Nanobody binding to a TfoX-like protein

The target is a TfoX-like protein from Alphaproteobacteria, possibly a single domain of it.

Target sequence: MAHTLSSLRNIGPSSAALLKEAGIETVADLREMGAADAYGRLKFMFPDRVSLNMLYALNGALADIPWRAITPEMRQVWRRQAGLED

Starting nanobody: QVQLQESGGGLVQPGGSLRLSCAASGRISRASVMGWFRQAPGKGREFVASIDWLNGGTDYTDSVKGRFTISRDNAKNTMYLQMNNLKPEDTATYYCARKRFTAYGLIPVNNHHWGQGTQVTVSS

Predicted structure:
């Protein structure tokens, strides 16, 4: 279970399925690619199914930060890392 | 971080062929899109070809379609560019890089310090 995407906090079965469809199959894959690039590939492949909440979920999952602990400042930093703000 | 090394360049006559290699120091993620880029003296770096590591989908700039073929060997973590019917205008330093996904499309990973690349010179 430690290697499955759905075992990460903030990542449910539907998000894990999208990641797998994009070639991001394991926690190791996601960590290697990084949240910004993973979000970019998902948004490119599934533009109507992927929102900014996915960017925040991926970053929180990799940093082991629960949804409630994610601050507006963190979200802003993550948007900048993904090339969505200056 | 995975390091990329280009090789296979050289001096050839017009109409000749070369095969470039891009060897990675470790595993390339199946979610990656890998690409070849080139830069002639006094010009900007331009996209040549790319391959989606997951599904093998390819893309080429118009000037090389039908002459260049990009391919991969997942087991060797290596990408190739077969260049046939080479022309003087193909003369450039060729670089490989991972492309990243942005709101503005696919761009090369920001390599502020692109490596040395491999030189291709097409001259009669």
């Amino acid at each position: 279970m430690a290697h499955t995407l759905s075992s990460l906090r903030n990542i449910g079965p539907s998000s894990a399925a999208l990641l797998k469809e994009a070639g991001i199959e394991t926690v190791a894959d996601l960590r290697e690619m990084g949240a910004a690039d993973a979000y970019g590939r998902l948004k490119f492949m599934f533009p109507d199914r992927v929102s900014l909440n996915m960017l925040y979920a991926l970053n929180g999952a990799l940093a082991d930060i629960p949804w409630r602990a994610i601050t507006p400042e963190m979200r802003q930093v993550w948007r900048r890392q993904a090339g969505l703000e200056d | 971080q995975v390091q990329l090394q280009e090789s296979g360049g050289g001096l050839v006559q017009p109409g000749g062929s070369l095969r470039l290699s891009c060897a990675a120091s470790g595993r390339i993620s199946r979610a990656s899109v890998m690409g070849w880029f080139r830069q002639a003296p006094g010009k900007g770096r331009e996209f040549v070809a790319s391959i989606d590591w997951l599904n093998g989908g390819t893309d080429y700039t118009d000037s090389v379609k039908g002459r260049f073929t990009i391919s991969r060997d997942n087991a060797k973590n290596t990408m190739y560019l077969q260049m046939n019917n080479l022309k003087p205008e193909d003369t450039a330093t060729y670089y490989c890089a991972r492309k990243r996904f942005t709101a503005y499309g696919l761009i090369p990973v920001n390599n502020h310090h692109w490596g040395q690349g491999t030189q291709v010179t097409v001259s009669s």

The nanobody meets a mostly helical surface with all three CDR loops. In CDR1, R27 and R30 form salt bridges with target D29 and E25, while A31 nestles among target G23, I24 and M33. In CDR2, D52 pairs with target R41 and L54 covers target A22 and G23. In CDR3, R98 and R100 pair with target D37, F101 lies across target M33, G40 and R41, and A103 touches target L84.

All structures and binding outcomes here are computed, not measured. Numbering is sequential along each chain rather than by an antibody scheme. Every swap is in the nanobody, and each mutant is built on and compared with the parent, the best design so far.

Mutant 1. R27 pairs with target D29, and A31 sits against target G23, I24 and M33, its backbone hydrogen-bonding to target R41. Is R27->N with A31->Y bad news for binding? Prediction: Yes, binding suffers. No reliable pose emerges. Either the lost charge or a ring crowding a snug site could be responsible.

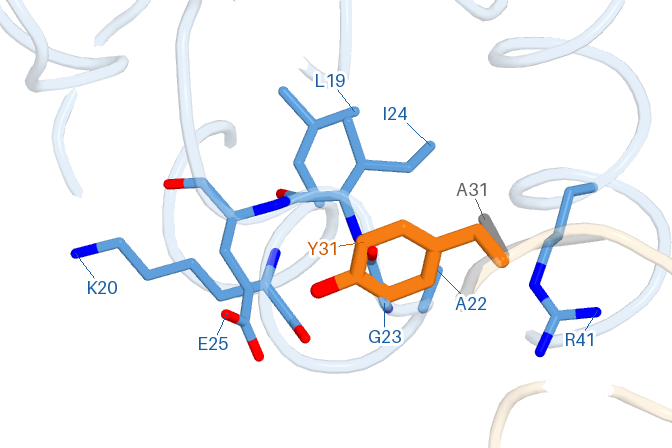
A31->Y overlaid on the parent's pose near target G23, I24 and R41, with the old side chain gray, the new one orange and target residues blue. In every panel, a dashed line is a polar contact in that particular model; a bond that most other predictions lack is treated as absent in the text.

Mutant 2. L54 covers target A22 and G23, and A103 touches target L84. Does L54->D with A103->P disrupt association? Prediction: Yes, association is disrupted. The placement becomes uncertain. A charge on a nonpolar patch or a stiffened CDR3 might explain it.

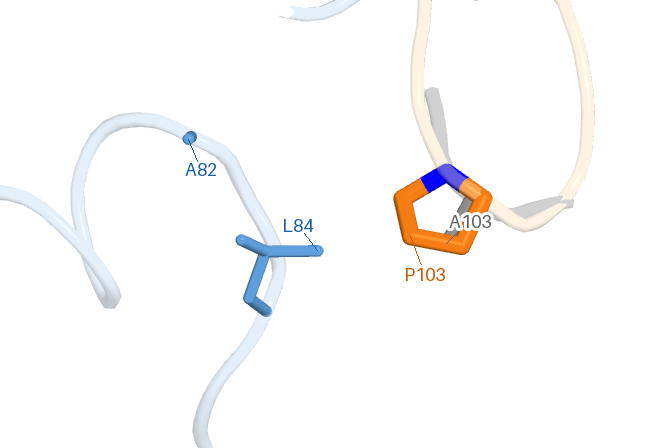
A103->P near target A82 and L84.

Mutant 3. S32 has no lasting contact, and Y104 only grazes target G83. Is the mutant with S32->R and Y104->G going to bind worse? Prediction: Yes, worse. It finds no dependable pose, which the sparse original contacts do not explain.

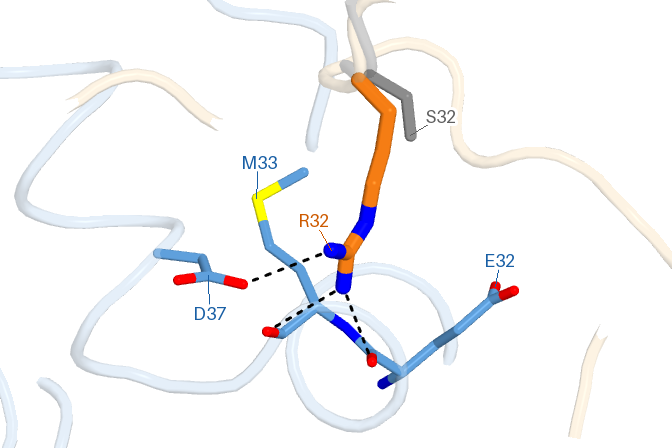
S32->R near target E32, M33 and D37.

Mutant 4. S29 brushes target E32, and F101 lies across target M33, G40 and R41. Should S29->F with F101->R count as a gain of binding? Prediction: No, it loses binding. Docking is uncertain. Replacing an aromatic ring with a positive charge beside target R41 may be unfavorable, though the bulk at 29 could also matter.

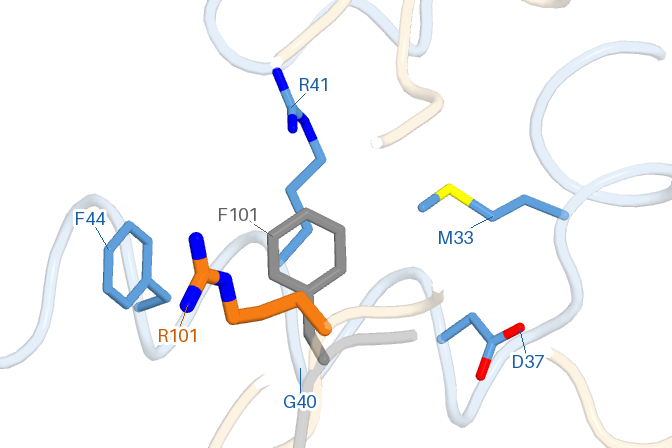
F101->R near target M33, G40 and R41.

Mutant 5. L54 rests on target A22 and G23. Is the interaction likely to be reinforced by L54->D alone? Prediction: No, likely undermined. No convincing pose remains. Aspartate probably suits this nonpolar spot poorly, and this swap could by itself account for mutant 2.

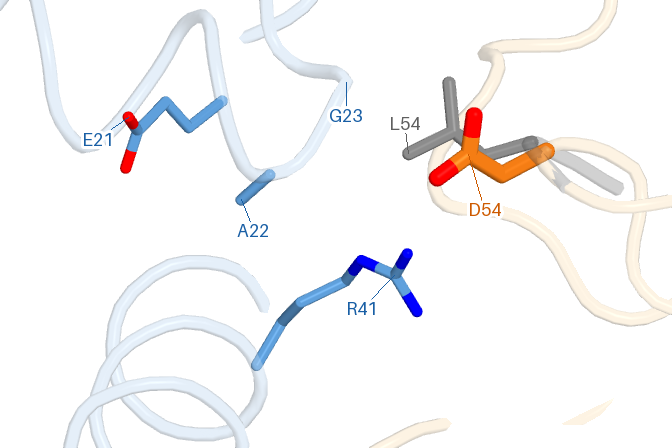
L54->D near target E21, A22 and G23.

Mutant 6. L54 covers target A22 and G23, while F101 meets target M33, G40 and R41. True or false: L54->P with F101->Y would boost affinity. Prediction: False; affinity goes down. The pose is unresolved. Proline shortens the side chain and constrains CDR2, but the two effects are not separated here.

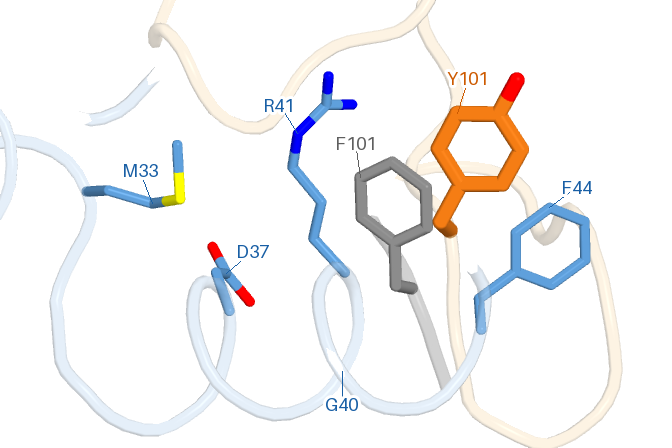
F101->Y near target M33, G40 and R41.

Mutant 7. L54 contacts target A22 and G23, and R100 leans on target D37 and forms a salt bridge with it. Is L54->V with R100->W bad news for binding? Prediction: Yes, binding suffers. The nanobody has no trustworthy placement. Valine has less reach and tryptophan cannot keep the charge pair, so either may be at fault.

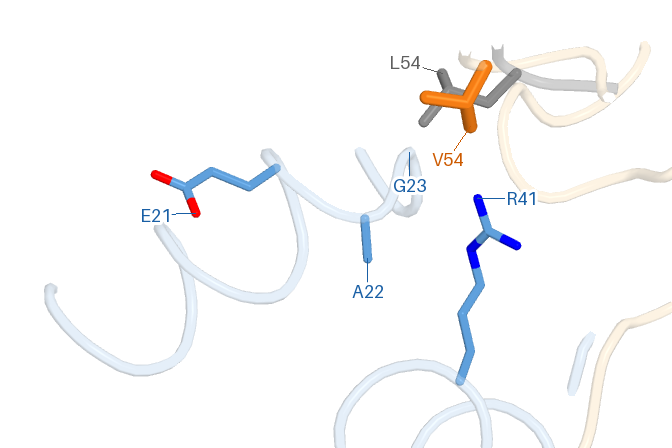
L54->V near target A22, G23 and R41.

Mutant 8. K99, in CDR3, makes no persistent target contact. Does K99->M disrupt association? Prediction: No, association is promoted. M99 also stays clear of the target, and F101 loses its contact with target M33. Contacts do not explain the gain, which may come through the loop's shape. K99->M is carried forward.

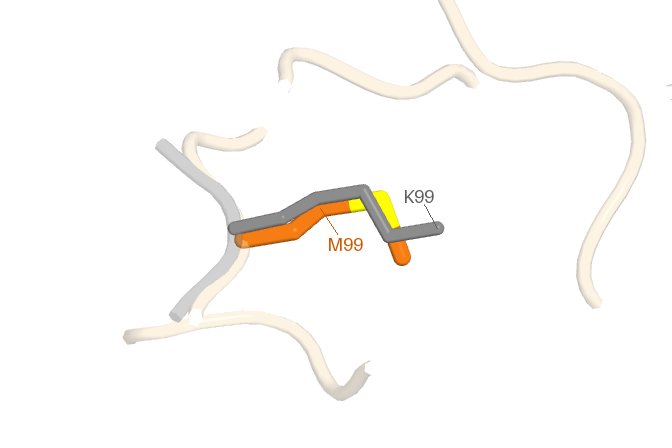
K99->M, with no target residue close enough to draw.

Mutant 9. F101 now rests against target G40, R41 and F44. Is the F101->Y mutant going to bind worse? Prediction: No, about equally. Tyrosine keeps the same partners, with small contact changes at A31 and L54. Either ring seems to serve, which points to proline in mutant 6, although that had a different parent. F101 stays.

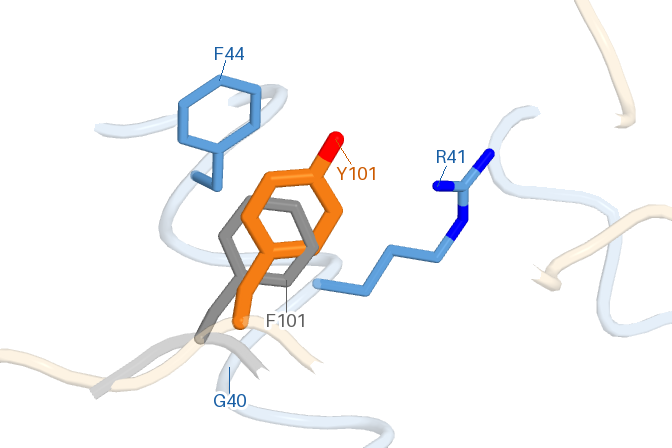
F101->Y beside target G40, R41 and F44.

Mutant 10. D52 forms a salt bridge with target R41. Should D52->R count as a gain of binding? Prediction: No, it loses binding by a large margin. No credible pose is found. The reversal probably turns attraction into repulsion between two arginines.

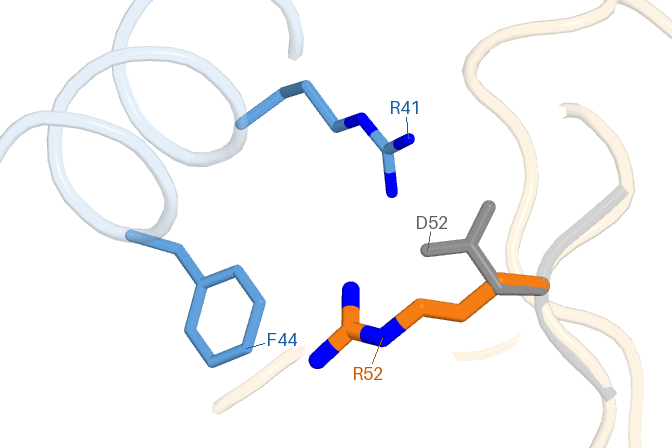
D52->R overlaid on the parent's pose near target R41 and F44.

Mutant 11. R98 pairs with target D37. Is the interaction likely to be reinforced by R98->S? Prediction: No, likely left as is. Serine makes no lasting contact and the pose shifts. R30 trades target E25 for salt bridges with target D29 and E32, perhaps offsetting the loss. The parent keeps R98.

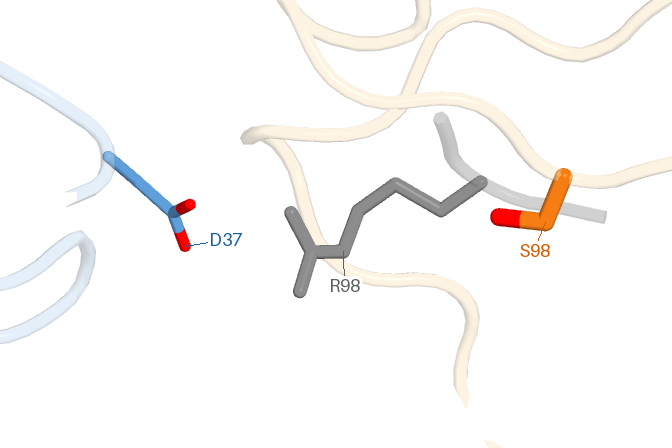
R98->S near target D37.

Mutant 12. A31 fits against target G23, I24 and M33. True or false: A31->V would boost affinity. Prediction: False; affinity goes down. The pose can no longer be trusted. Together with mutant 1, this suggests little room for anything larger than alanine.

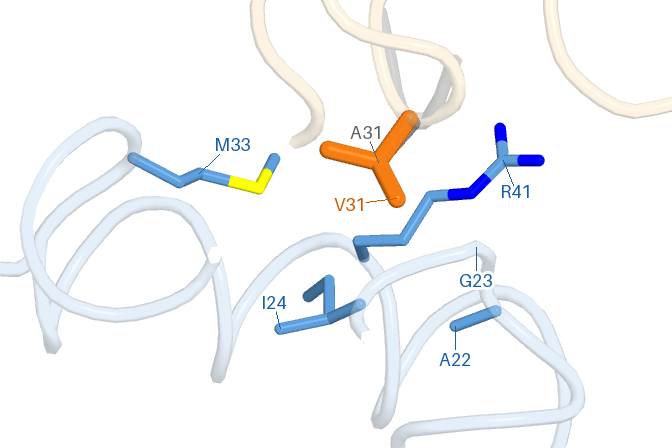
A31->V overlaid on the parent's pose near target G23, I24 and M33.

Mutant 13. R98 pairs with target D37, and A103 skims target G83 and L84. Is R98->Y with A103->H bad news for binding? Prediction: Yes, binding suffers. No clear docking results. Since serine is tolerated at 98, added bulk at either position is a likelier cause than the lost salt bridge.

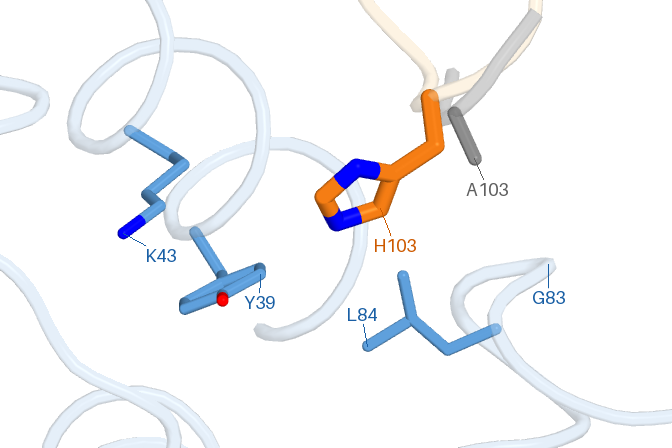
A103->H near target Y39, K43, G83 and L84.

Mutant 14. S32 has no stable contact, and Y104 now grazes target D86. Does S32->R with Y104->G disrupt association in this parent? Prediction: No, association is greatly promoted. R32 forms salt bridges with target E32 and D37, lies along target M33 and D37, and hydrogen-bonds to the backbone of target E32 and M33. S29 also reaches target M33, while G104 has no lasting contact. Arginine plausibly suits this acidic patch, though neither swap is tested alone. The same pair loses in mutant 3, so its benefit appears to depend on K99->M. Both swaps are carried forward.

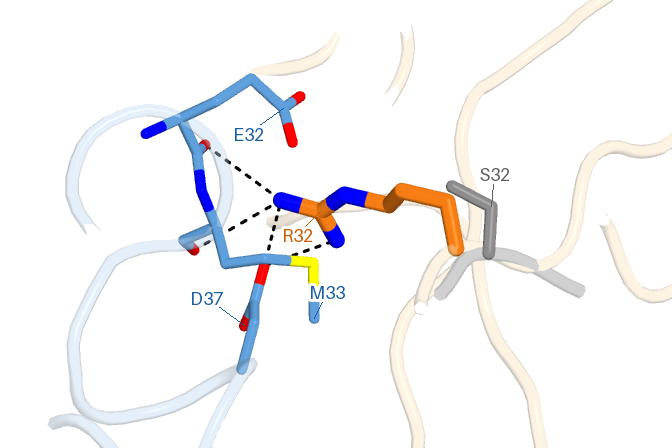
S32->R beside target E32, M33 and D37.

Mutant 15. The nanobody's V33 brushes target R41, and L54 now lies against target A22, R41 and M45. Is the mutant with V33->T and L54->S going to bind worse? Prediction: Yes, far worse. T33 and S54 each only graze target R41. Losing leucine's nonpolar coverage is the likely cause, in line with the other swaps at 54, but T33 may contribute.

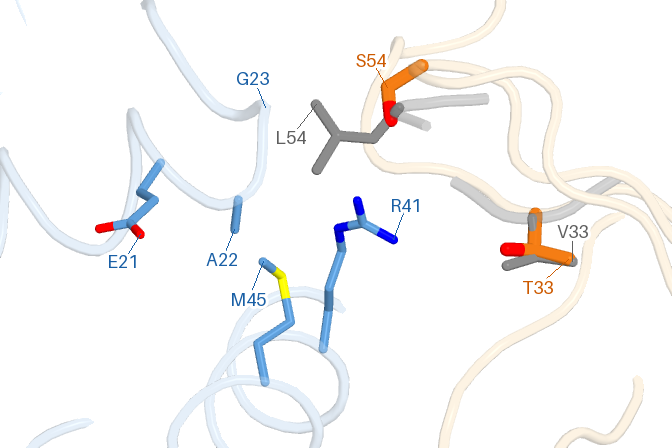
L54->S and V33->T near target A22, R41 and M45.

Mutant 16. S29 touches target M33, and R30 now rests on target G23. Should S29->V with R30->G count as a gain of binding? Prediction: Yes, it gains binding. V29 fits among target I24, D29, E32 and M33, and G30 makes a backbone-to-backbone hydrogen bond with target G23. Framework V2 reaches target E32, while A31 loses target G23. Valine's nonpolar surface and glycine's flexibility may together seat CDR1 more closely. Both swaps are carried forward.

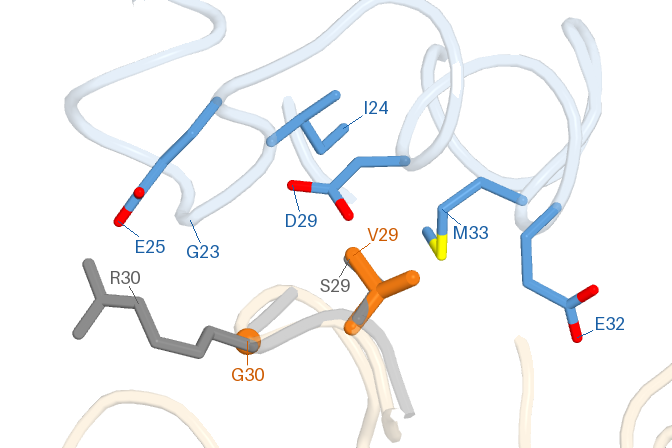
S29->V and R30->G near target G23, I24, D29, E32 and M33.

Mutant 17. N111, in CDR3, has no regular target contact. Is the interaction likely to be reinforced by N111->D? Prediction: No, likely left as is. D111 also stays off the target, so its charge probably matters little. N111 stays.

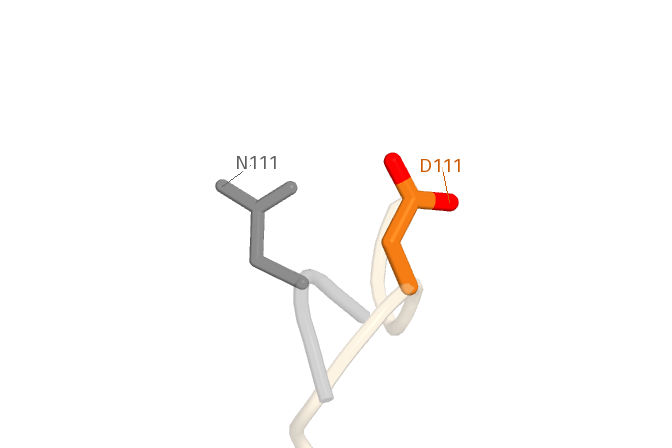
N111->D, with no target residue near enough to show.

The best design overall is mutant 16, carrying S29->V, R30->G, S32->R, K99->M and Y104->G. It has a confidently modelled interface and is predicted to bind far better than the start.

Final nanobody: QVQLQESGGGLVQPGGSLRLSCAASGRIVGARVMGWFRQAPGKGREFVASIDWLNGGTDYTDSVKGRFTISRDNAKNTMYLQMNNLKPEDTATYYCARMRFTAGGLIPVNNHHWGQGTQVTVSS

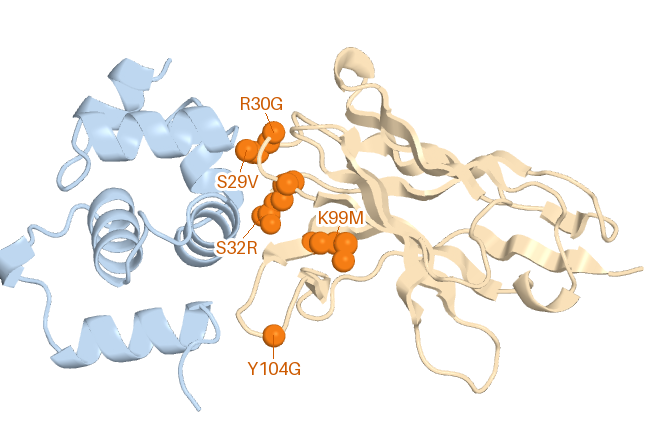
The final complex, with the target pale blue, the nanobody pale orange and the side chains that differ from the start as orange spheres.

Against this target, the predictions favor positive side chains facing its acidic residues: R27 at target D29, and R32 and R100 at target D37. R98 ends up paired with target E32, but appears dispensable in an earlier parent. Target R41 calls for the opposite charge, supplied by D52.

Among these charge pairs, the predictions favor closely fitting nonpolar groups: valine at 29 and alanine at 31 against target I24 and M33, leucine at 54 against target A22, R41 and M45, and an aromatic ring at 101 over target G40, R41 and F44. Glycine at 30 offers its backbone to target G23. M99 and G104 belong to the favored combination without lasting contacts of their own. The predictions argue against a positive charge at 52, extra bulk at 31, and shorter or polar side chains at 54.